# Nanobody mutants against a HigA family antidote protein

A lone tryptophan, set in a helix studded with aspartates, is the most distinctive residue of this site on the HigA family addiction module antidote protein from Coriobacteriia. The site also takes in leucines along that helix and an arginine-rich stretch earlier in the chain.

Target sequence: MLIVSRKPTHPGEVLREEFMPDFGLSVAQLAKRLSVSRQSVNELVRERRAVSPDMALRLARLFGTSPQYWLNLQRNVDLWDSLDLGRASIEGIEPLPLCEMG

Starting nanobody (VHH) sequence: QLQLVESGGGLVQAGGSLRLSCTASGSTNAMGWFRQGPGKEREFVASISRGYKITYYVDSVKGRFTISRDNAKNTLYLQMNSLKSEDTAVYYCAALRRDYREDSYHWGKGTRVTVSS

Co-folded model of the target and the binder:
Amino acid sequence: MLIVSRKPTHPGEVLREEFMPDFGLSVAQLAKRLSVSRQSVNELVRERRAVSPDMALRLARLFGTSPQYWLNLQRNVDLWDSLDLGRASIEGIEPLPLCEMG
Amino acid sequence: QLQLVESGGGLVQAGGSLRLSCTASGSTNAMGWFRQGPGKEREFVASISRGYKITYYVDSVKGRFTISRDNAKNTLYLQMNSLKSEDTAVYYCAALRRDYREDSYHWGKGTRVTVSS
Repeated sequence: MLIVSRKPTHPGEVLREEFMPDFGLSVAQLAKRLSVSRQSVNELVRERRAVSPDMALRLARLFGTSPQYWLNLQRNVDLWDSLDLGRASIEGIEPLPLCEMG
Repeated sequence: QLQLVESGGGLVQAGGSLRLSCTASGSTNAMGWFRQGPGKEREFVASISRGYKITYYVDSVKGRFTISRDNAKNTLYLQMNSLKSEDTAVYYCAALRRDYREDSYHWGKGTRVTVSS
């Protein structure tokens, strides 16, 4: 059942590779527009920091997305990361036969 | 170079409690605890993600251990209650760190927990 065939895209990657280039924004310019520290933006685009609900609201306002767009990306990464560390204990769970029909 | 420093290990009587800490030298993605008992392979204990703090535990510690983290302090915790002799091990902090195109996994040097009967 655990289908972890592909590592999910971090919201920082989307920000760094799609949004910032499309709008011509540097880390410094984005931090100013979002009213957050340069360090916060730098850590996010390096994928070292999570998108918090506060950051999701700021990104949504600035870029015209929903806040859920950013939070859903973060949730997928969080699920993957925790699963990756604990994979052996989860893989020991036997699936029920009726769940195989997914 | 990300460094992870564990603390809080020691000698405790069975049924007692102990709290482990692990301080990272920088920000991390998921973090976790592993342990290695005498003559045993290192085994997973618990993990927690950075954003939503999604947790997983090995079955033998569920209900007794609680993993948590403080992202502002780059610190991971393990609250261990109702300790048993089989919990005796060296406990290692582990962390996933992403940096652009690559993931790396980092380990602390461990902190020793001895549970006496």

All structures and binding effects here are computed, not measured. Numbering runs sequentially along each chain and follows no antibody scheme. Target residues are always identified as such, and all others belong to the binder. Each mutant is compared with the parent sequence, meaning the best design up to that point.

## 1. R50D + Y105N

R50 rests against target A50, while Y105 hydrogen-bonds to target D84 and lies against target L85. All told, the R50D + Y105N mutant is predicted to bind the target far more weakly, and the parent sequence stands.

No reliable pose emerges. An aspartate at 50 may be repelled by the acidic target helix, and asparagine offers a leucine much less surface than a tyrosine ring does. Either could be responsible.

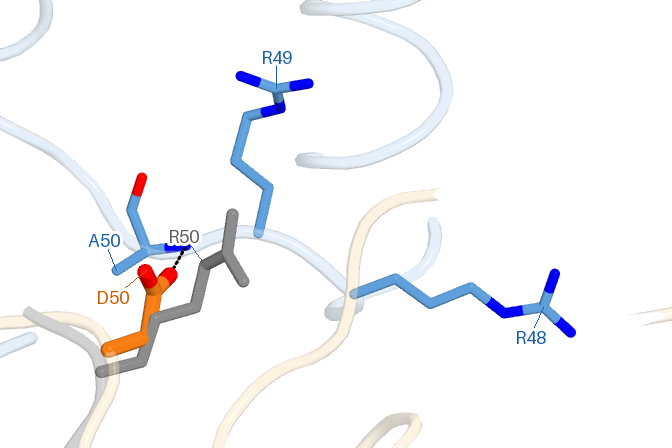
R50D beside target R48, R49 and A50, with the old side chain gray, the new one orange and target residues blue. Only one of the repeated predictions is pictured each time, with dashes for its possible hydrogen bonds; some don't hold up in repeat predictions, and the text doesn't count them.

## 2. R97Q + D99E

R97 touches target R48 despite their like charges, and D99 forms salt bridges with target R46 and R48. With R97Q + D99E, the direction of predicted binding is upward, and this becomes the parent sequence.

Q97 still touches target R48, and E99 keeps the salt bridges. Elsewhere, Y52 settles against target L71 and the R98 backbone bonds to target R48, while Y100 loses its backbone bond to target R46. Relief of repulsion or the longer reach of glutamate could explain the gain.

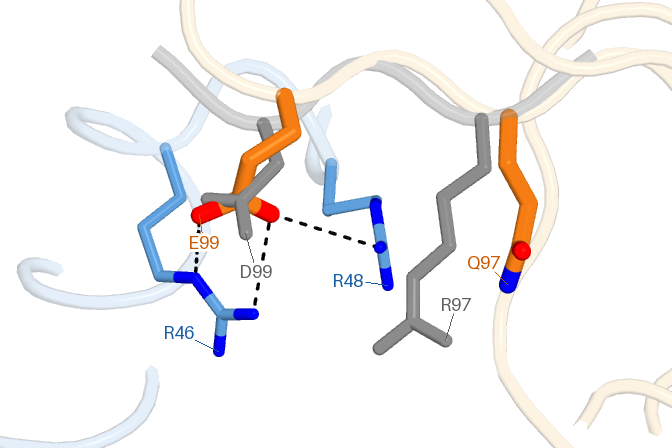
D99E and R97Q with target R46 and R48.

## 3. L96D + Y100E

L96 lies against target D81, and Y100 against target R16. For the L96D + Y100E mutant, the computed strength of binding shrinks sharply, so neither mutation is kept.

The binder cannot be placed with confidence. D96 would set one carboxylate beside another, a likely penalty. E100 might in principle pair with target R16, but it gives up the ring that lies there.

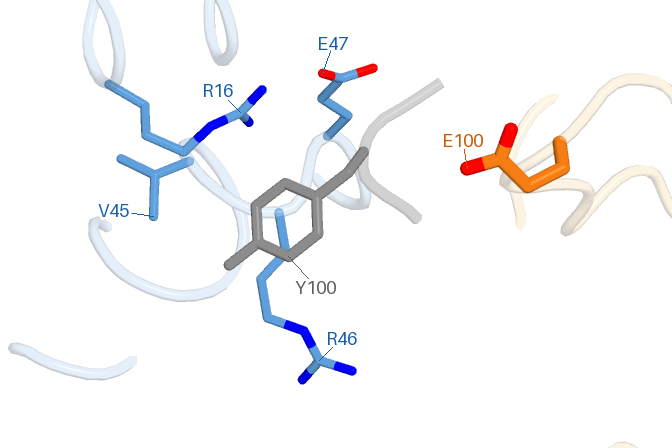
Y100E laid onto the parent's pose, near target R16, V45, R46 and E47.

## 4. R98K + E99K

R98 forms a salt bridge with target D81, touches target H10, bonds through its backbone to target R48 and sits near the like charge of target K7. E99 pairs with target R46 and R48. The computed binding call for R98K + E99K is a large loss, and the parent sequence is unchanged.

There is no dependable pose. Charge reversal at 99 is the obvious suspect, since lysine would face arginines, though K98 may also fail to reproduce the reach of arginine.

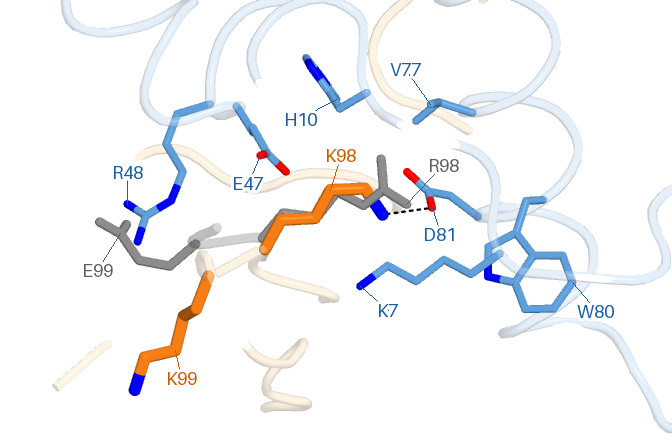
R98K and E99K among target K7, H10, E47, R48 and D81.

## 5. L96Y + R98D

L96 and R98 both meet target D81, the first by simple contact and the second by a salt bridge. L96Y + R98D is modelled as strongly unfavorable for binding and is dropped.

No trustworthy complex results. D98 would turn attraction to target D81 into repulsion, and tyrosine may be too bulky at 96.

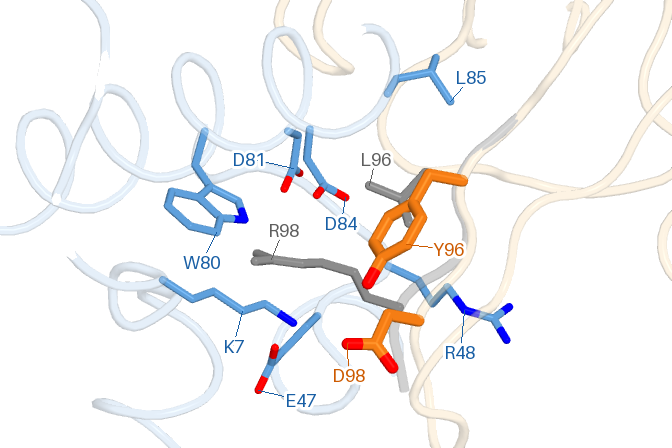
R98D and L96Y laid onto the parent's pose, with target K7, E47, D81, D84 and L85.

## 6. R50S + Y52E

R50 hydrogen-bonds to the backbone of target R48. Y52 lies across target L71, Q74, R75 and D78, bonding to the target L71 backbone and, through its own backbone, to target D78. With R50S + Y52E, the binder is expected to hold the target less strongly, so the parent sequence stays.

S50 only grazes target A50 and D78, and E52 finds no lasting partner. The backbone bonds from G51 to target D78 and from I54 to target S82 disappear, although Y100 gains contact with target R46. Losing the ring probably loosens this loop's seat on the helix.

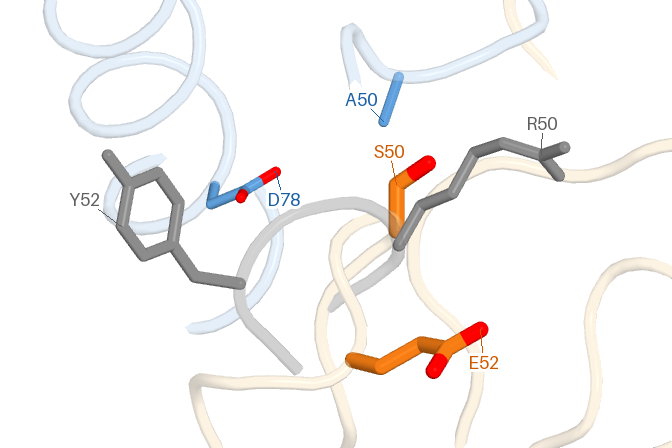
Y52E and R50S near target A50 and D78, with the parent binder laid onto the new pose.

## 7. Y52T + Q97R

Y52 covers the target helix from L71 to D78, and Q97 touches target R48. All told, the Y52T + Q97R mutant is predicted to bind more weakly, and it is set aside.

T52 hydrogen-bonds to target D78 through side chain and backbone but no longer reaches target L71, Q74 or R75. R97 brings positive charge back beside target R48, to which the R98 backbone no longer bonds. The lost aromatic surface is a plausible cause, though it is not isolated.

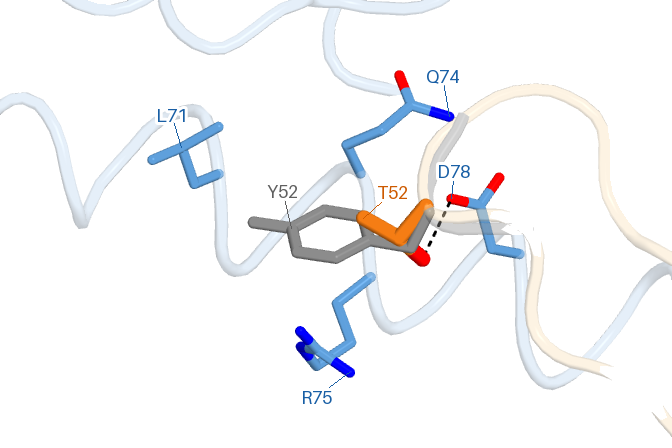
Y52T with target L71, Q74, R75 and D78.

## 8. Q97R + R101G

Q97 rests on target R48, and R101 forms a salt bridge with target E13. With Q97R + R101G, modelled binding moves upward, and both mutations enter the parent sequence.

R97 touches target R48 despite the like charge. G101 gives up the salt bridge but bonds through its backbone to target K7 and E47. Y100 lies against target R46 and regains its backbone bond there, while S49 and I54 lose theirs to target S82. Glycine may let the loop fit more closely. Since Q97R appears in both a loss and a gain, its companion mutations probably matter more.

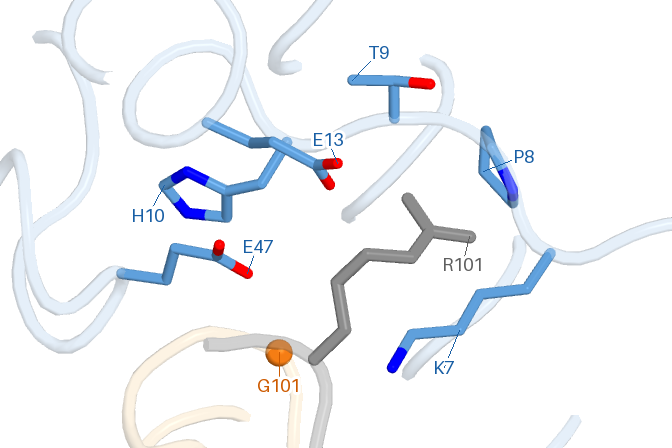
R101G with target K7, H10, E13 and E47.

## 9. Y52N + Y56R

Y52 spans target L71, Q74, R75 and D78, and Y56 leans on target L83. For the Y52N + Y56R mutant, predicted binding strength shrinks greatly, and the parent sequence remains.

The pose is too uncertain to read. Both mutations replace rings along the target helix with polar or charged groups, which probably cover its nonpolar surfaces poorly.

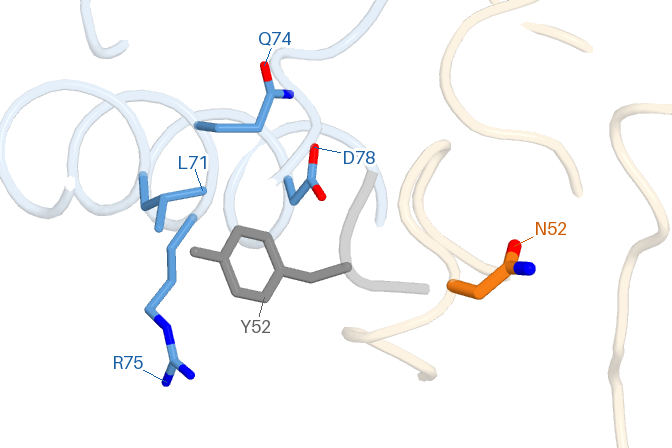
Y52N laid onto the parent's pose, with target L71, Q74, R75 and D78.

## 10. S27R + Y56A

S27 only brushes target R48, while Y56 contacts target L83. The predicted binding call for S27R + Y56A is a loss, and neither mutation goes forward.

R27 gains a salt bridge with target E43 but also approaches the positive target R49. A56 makes no stable contact, and R97 no longer rests on target R48. The new ion pair apparently cannot offset the nearby repulsion and the missing ring.

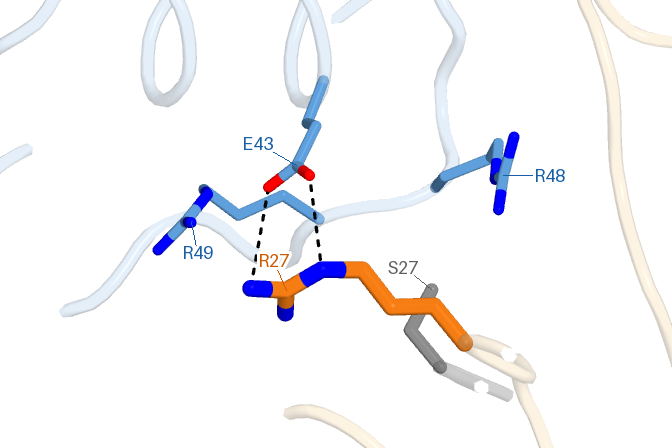
S27R with target E43, R48 and R49.

## 11. Y52I + R98N

Y52 lies along the target helix and bonds to the target L71 backbone. R98 touches target K7 and E47 and pairs with target D81. Y52I + R98N is computed to be highly unfavorable for binding and is discarded.

No convincing pose is found. Isoleucine is hydrophobic but lacks the length and hydroxyl of tyrosine, and asparagine cannot form a salt bridge, so both loops may lose their hold.

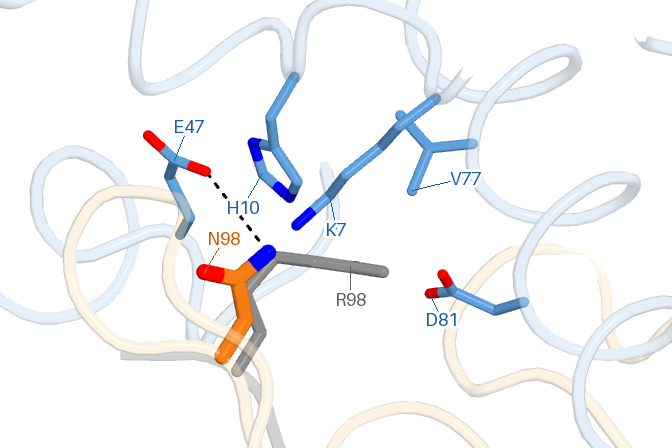
R98N with target K7, H10, E47, V77 and D81.

## 12. R97W + R98S

R97 contacts target R48, and R98 reaches target K7, E47 and D81. If the binder carries R97W + R98S, it is expected to bind far less strongly, so the parent sequence is retained.

W97 lies against target R48 without repulsion, but S98 offers only a backbone bond to that residue, and E99 loses its salt bridge to it. S49 and I54 regain backbone bonds to target S82 as S49 releases its bond to target D78. The lost ion pairs with target D81 and R48 are the likeliest cost.

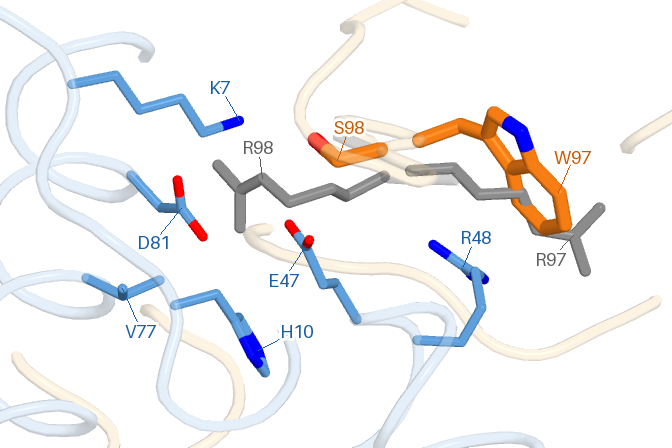
R98S and R97W with target K7, E47, R48 and D81.

## 13. R98F + E99R

R98 pairs with the acidic target D81, and E99 with the basic target R46 and R48. All told, the R98F + E99R mutant is modelled as binding much more weakly, and it is not adopted.

Its placement is unresolved. Phenylalanine removes the charge at 98 while arginine reverses it at 99, presumably undoing the loop's electrostatic match to the site.

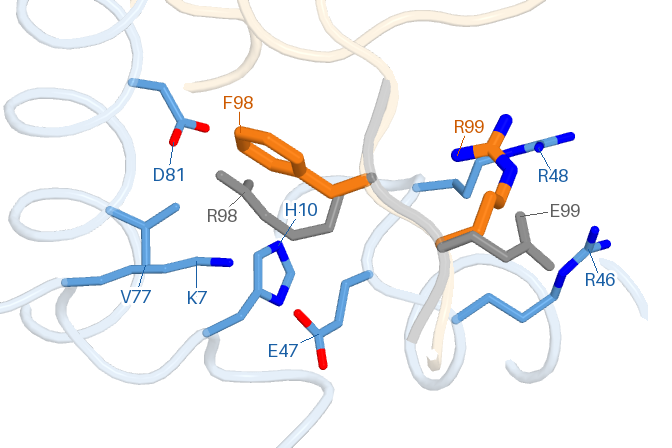
R98F and E99R laid onto the parent's pose, with target K7, R46, E47, R48 and D81.

## 14. Y52G + E99D

Y52 covers target L71, Q74, R75 and D78, and E99 bridges target R46 and R48. With Y52G + E99D, predicted binding heads steeply downward, and the parent sequence holds.

No reliable contacts can be read. Aspartate at 99 makes those same salt bridges in the starting design, so suspicion falls mainly on glycine, which removes the ring and adds flexibility.

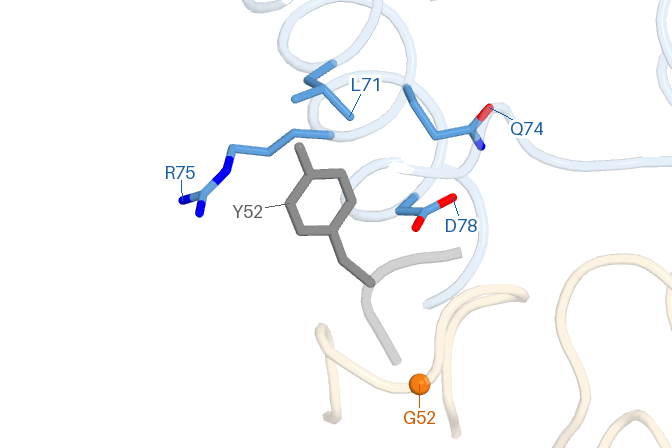
Y52G laid onto the parent's pose, with target L71, Q74, R75 and D78.

## 15. R50N + L96K

R50 now only skims target R48, R49, A50 and D78, and L96 sits against target D81. For the R50N + L96K mutant, the computed strength of binding grows, making it the parent sequence.

N50 remains at the fringe of the interface. K96 keeps the contact with target D81 and adds salt bridges to target D81 and D84. Lysine probably drives the gain by combining a hydrocarbon stem with a positive tip, although R50N may contribute.

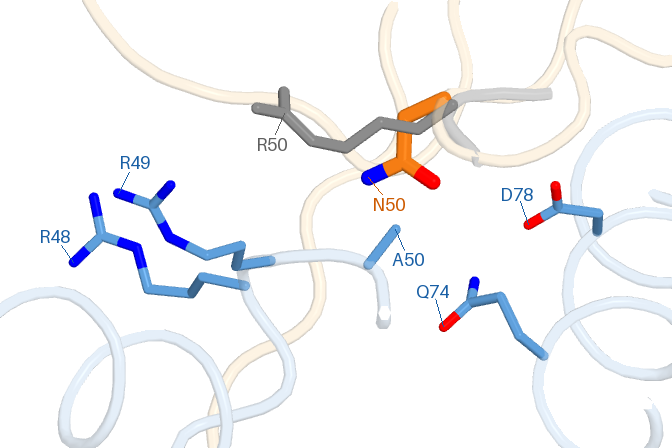
R50N with target R48, R49, A50, Q74 and D78.

## 16. S47Y + Y52I

S47 hydrogen-bonds to the backbone of target S82 and fits against target S82 and L85. Y52 bonds to target L71 and D78 and covers target Q74 and R75. The modelled binding call for S47Y + Y52I is a heavy loss, and both mutations are left behind.

The complex has no well-defined pose. Tyrosine may overfill the space at 47, but Y52I also figures in mutant 11 and could be enough by itself.

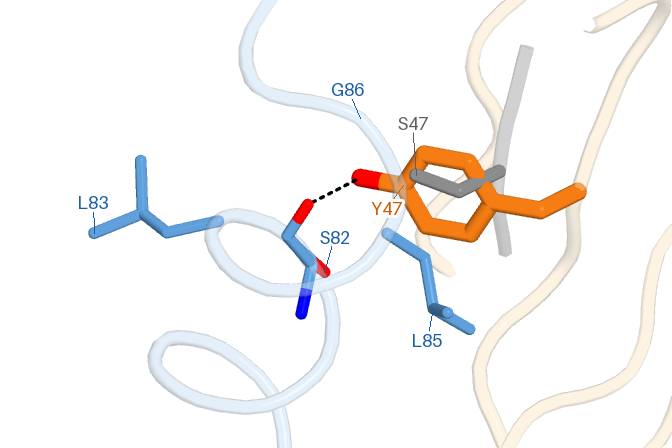
S47Y with target S82, L83, L85 and G86.

## 17. I54T + E99W

I54 touches target D78 and L79 and bonds through its backbone to target S82. E99 pairs with target R46 and R48. I54T + E99W is predicted to be very unfavorable for binding, leaving the parent sequence in place.

T54 retains the contacts with target L79 and S82, while W99 merely rests on target R46. F34 picks up target L85, and S49 trades its bond to target D78 for a backbone bond to target S82. Losing the acid at 99 probably outweighs these adjustments.

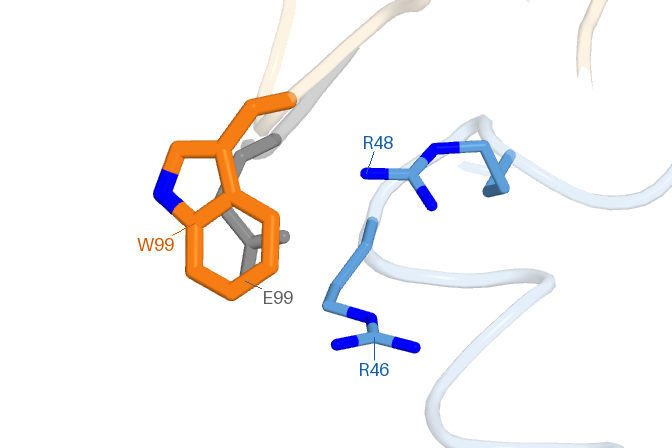
E99W with target R46 and R48.

## 18. S49L + Y100E

S49 hydrogen-bonds to target D78. Y100 lies against target R16 and R46, with a backbone bond to the latter. Given S49L + Y100E, the binder is expected to bind much less strongly, and the mutant is dropped.

No credible pose is available to explain this. Leucine removes a hydroxyl and adds bulk beside an acid, while Y100E, shared with mutant 3, again removes a ring suited to lying against arginines.

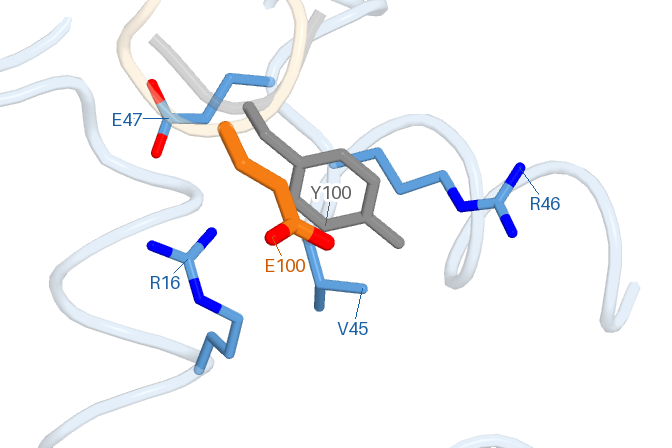
Y100E with target R16, V45, R46 and E47.

## 19. Y52E + Y100G

Y52 lies over target Q74, R75 and D78, and Y100 against target R16 and R46. All told, the Y52E + Y100G mutant is predicted to bind far more weakly, and it is not kept.

E52 forms a salt bridge with target R75 and keeps its backbone bond to target D78, but G100 has no persistent contact. S49 shifts its hydrogen bonding from target D78 to target S82. The new ion pair seems a poor substitute for the aromatic surfaces removed.

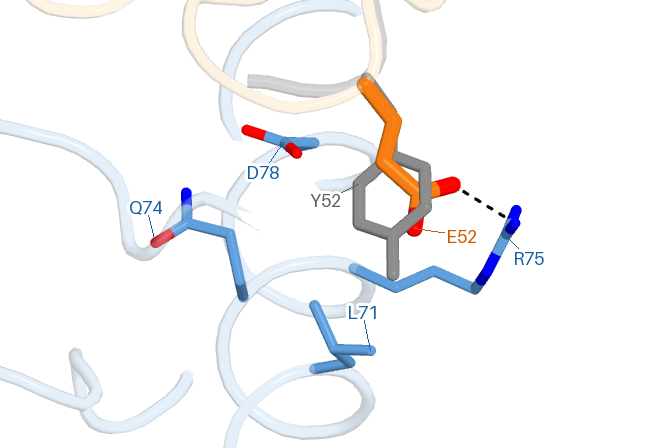
Y52E with target L71, Q74, R75 and D78.

## What this target wants from a binder

The best design overall is mutant 15, which differs from the start by R50N + L96K + D99E + R101G, position 97 having returned to arginine. It is predicted to bind far better than the start, with moderate confidence in the modelled interface.

Final sequence: QLQLVESGGGLVQAGGSLRLSCTASGSTNAMGWFRQGPGKEREFVASISNGYKITYYVDSVKGRFTISRDNAKNTLYLQMNSLKSEDTAVYYCAAKRREYGEDSYHWGKGTRVTVSS

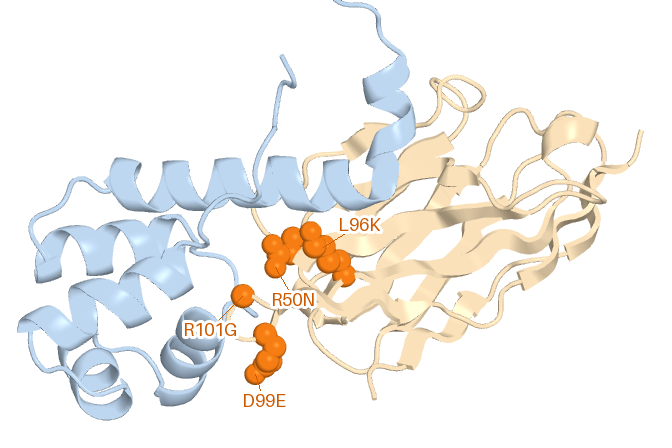
The whole final complex, with the target pale blue, the binder pale orange and side chains that differ from the start as orange spheres.

The predictions favor a binder loop whose charges complement the site: lysine at 96 for target D81 and D84, arginine at 98 for target D81, and an acid at 99 for target R46 and R48. Tyrosine at 100 covers target R16 and R46, and glycine at 101 appears to bring the backbone to target K7 and E47. Positions 50 and 97 seem less demanding.

Along the target helix, the favored design keeps tyrosine at 52 over target Q74, R75 and D78, with small hydrogen-bonding serines at 47 and 49. F44, I54, Y56 and Y105 supply nonpolar surface for target L79, L83 and L85.

The predictions argue against an acid at 96 or 98, a positive or bulky neutral residue at 99, large side chains at 47 or 49, and loss of the interface tyrosines. Every mutant that replaces Y52, R98 or Y100 fares worse than its parent sequence. Because all mutations come in pairs, these preferences are inferences, firmest where different pairings point the same way.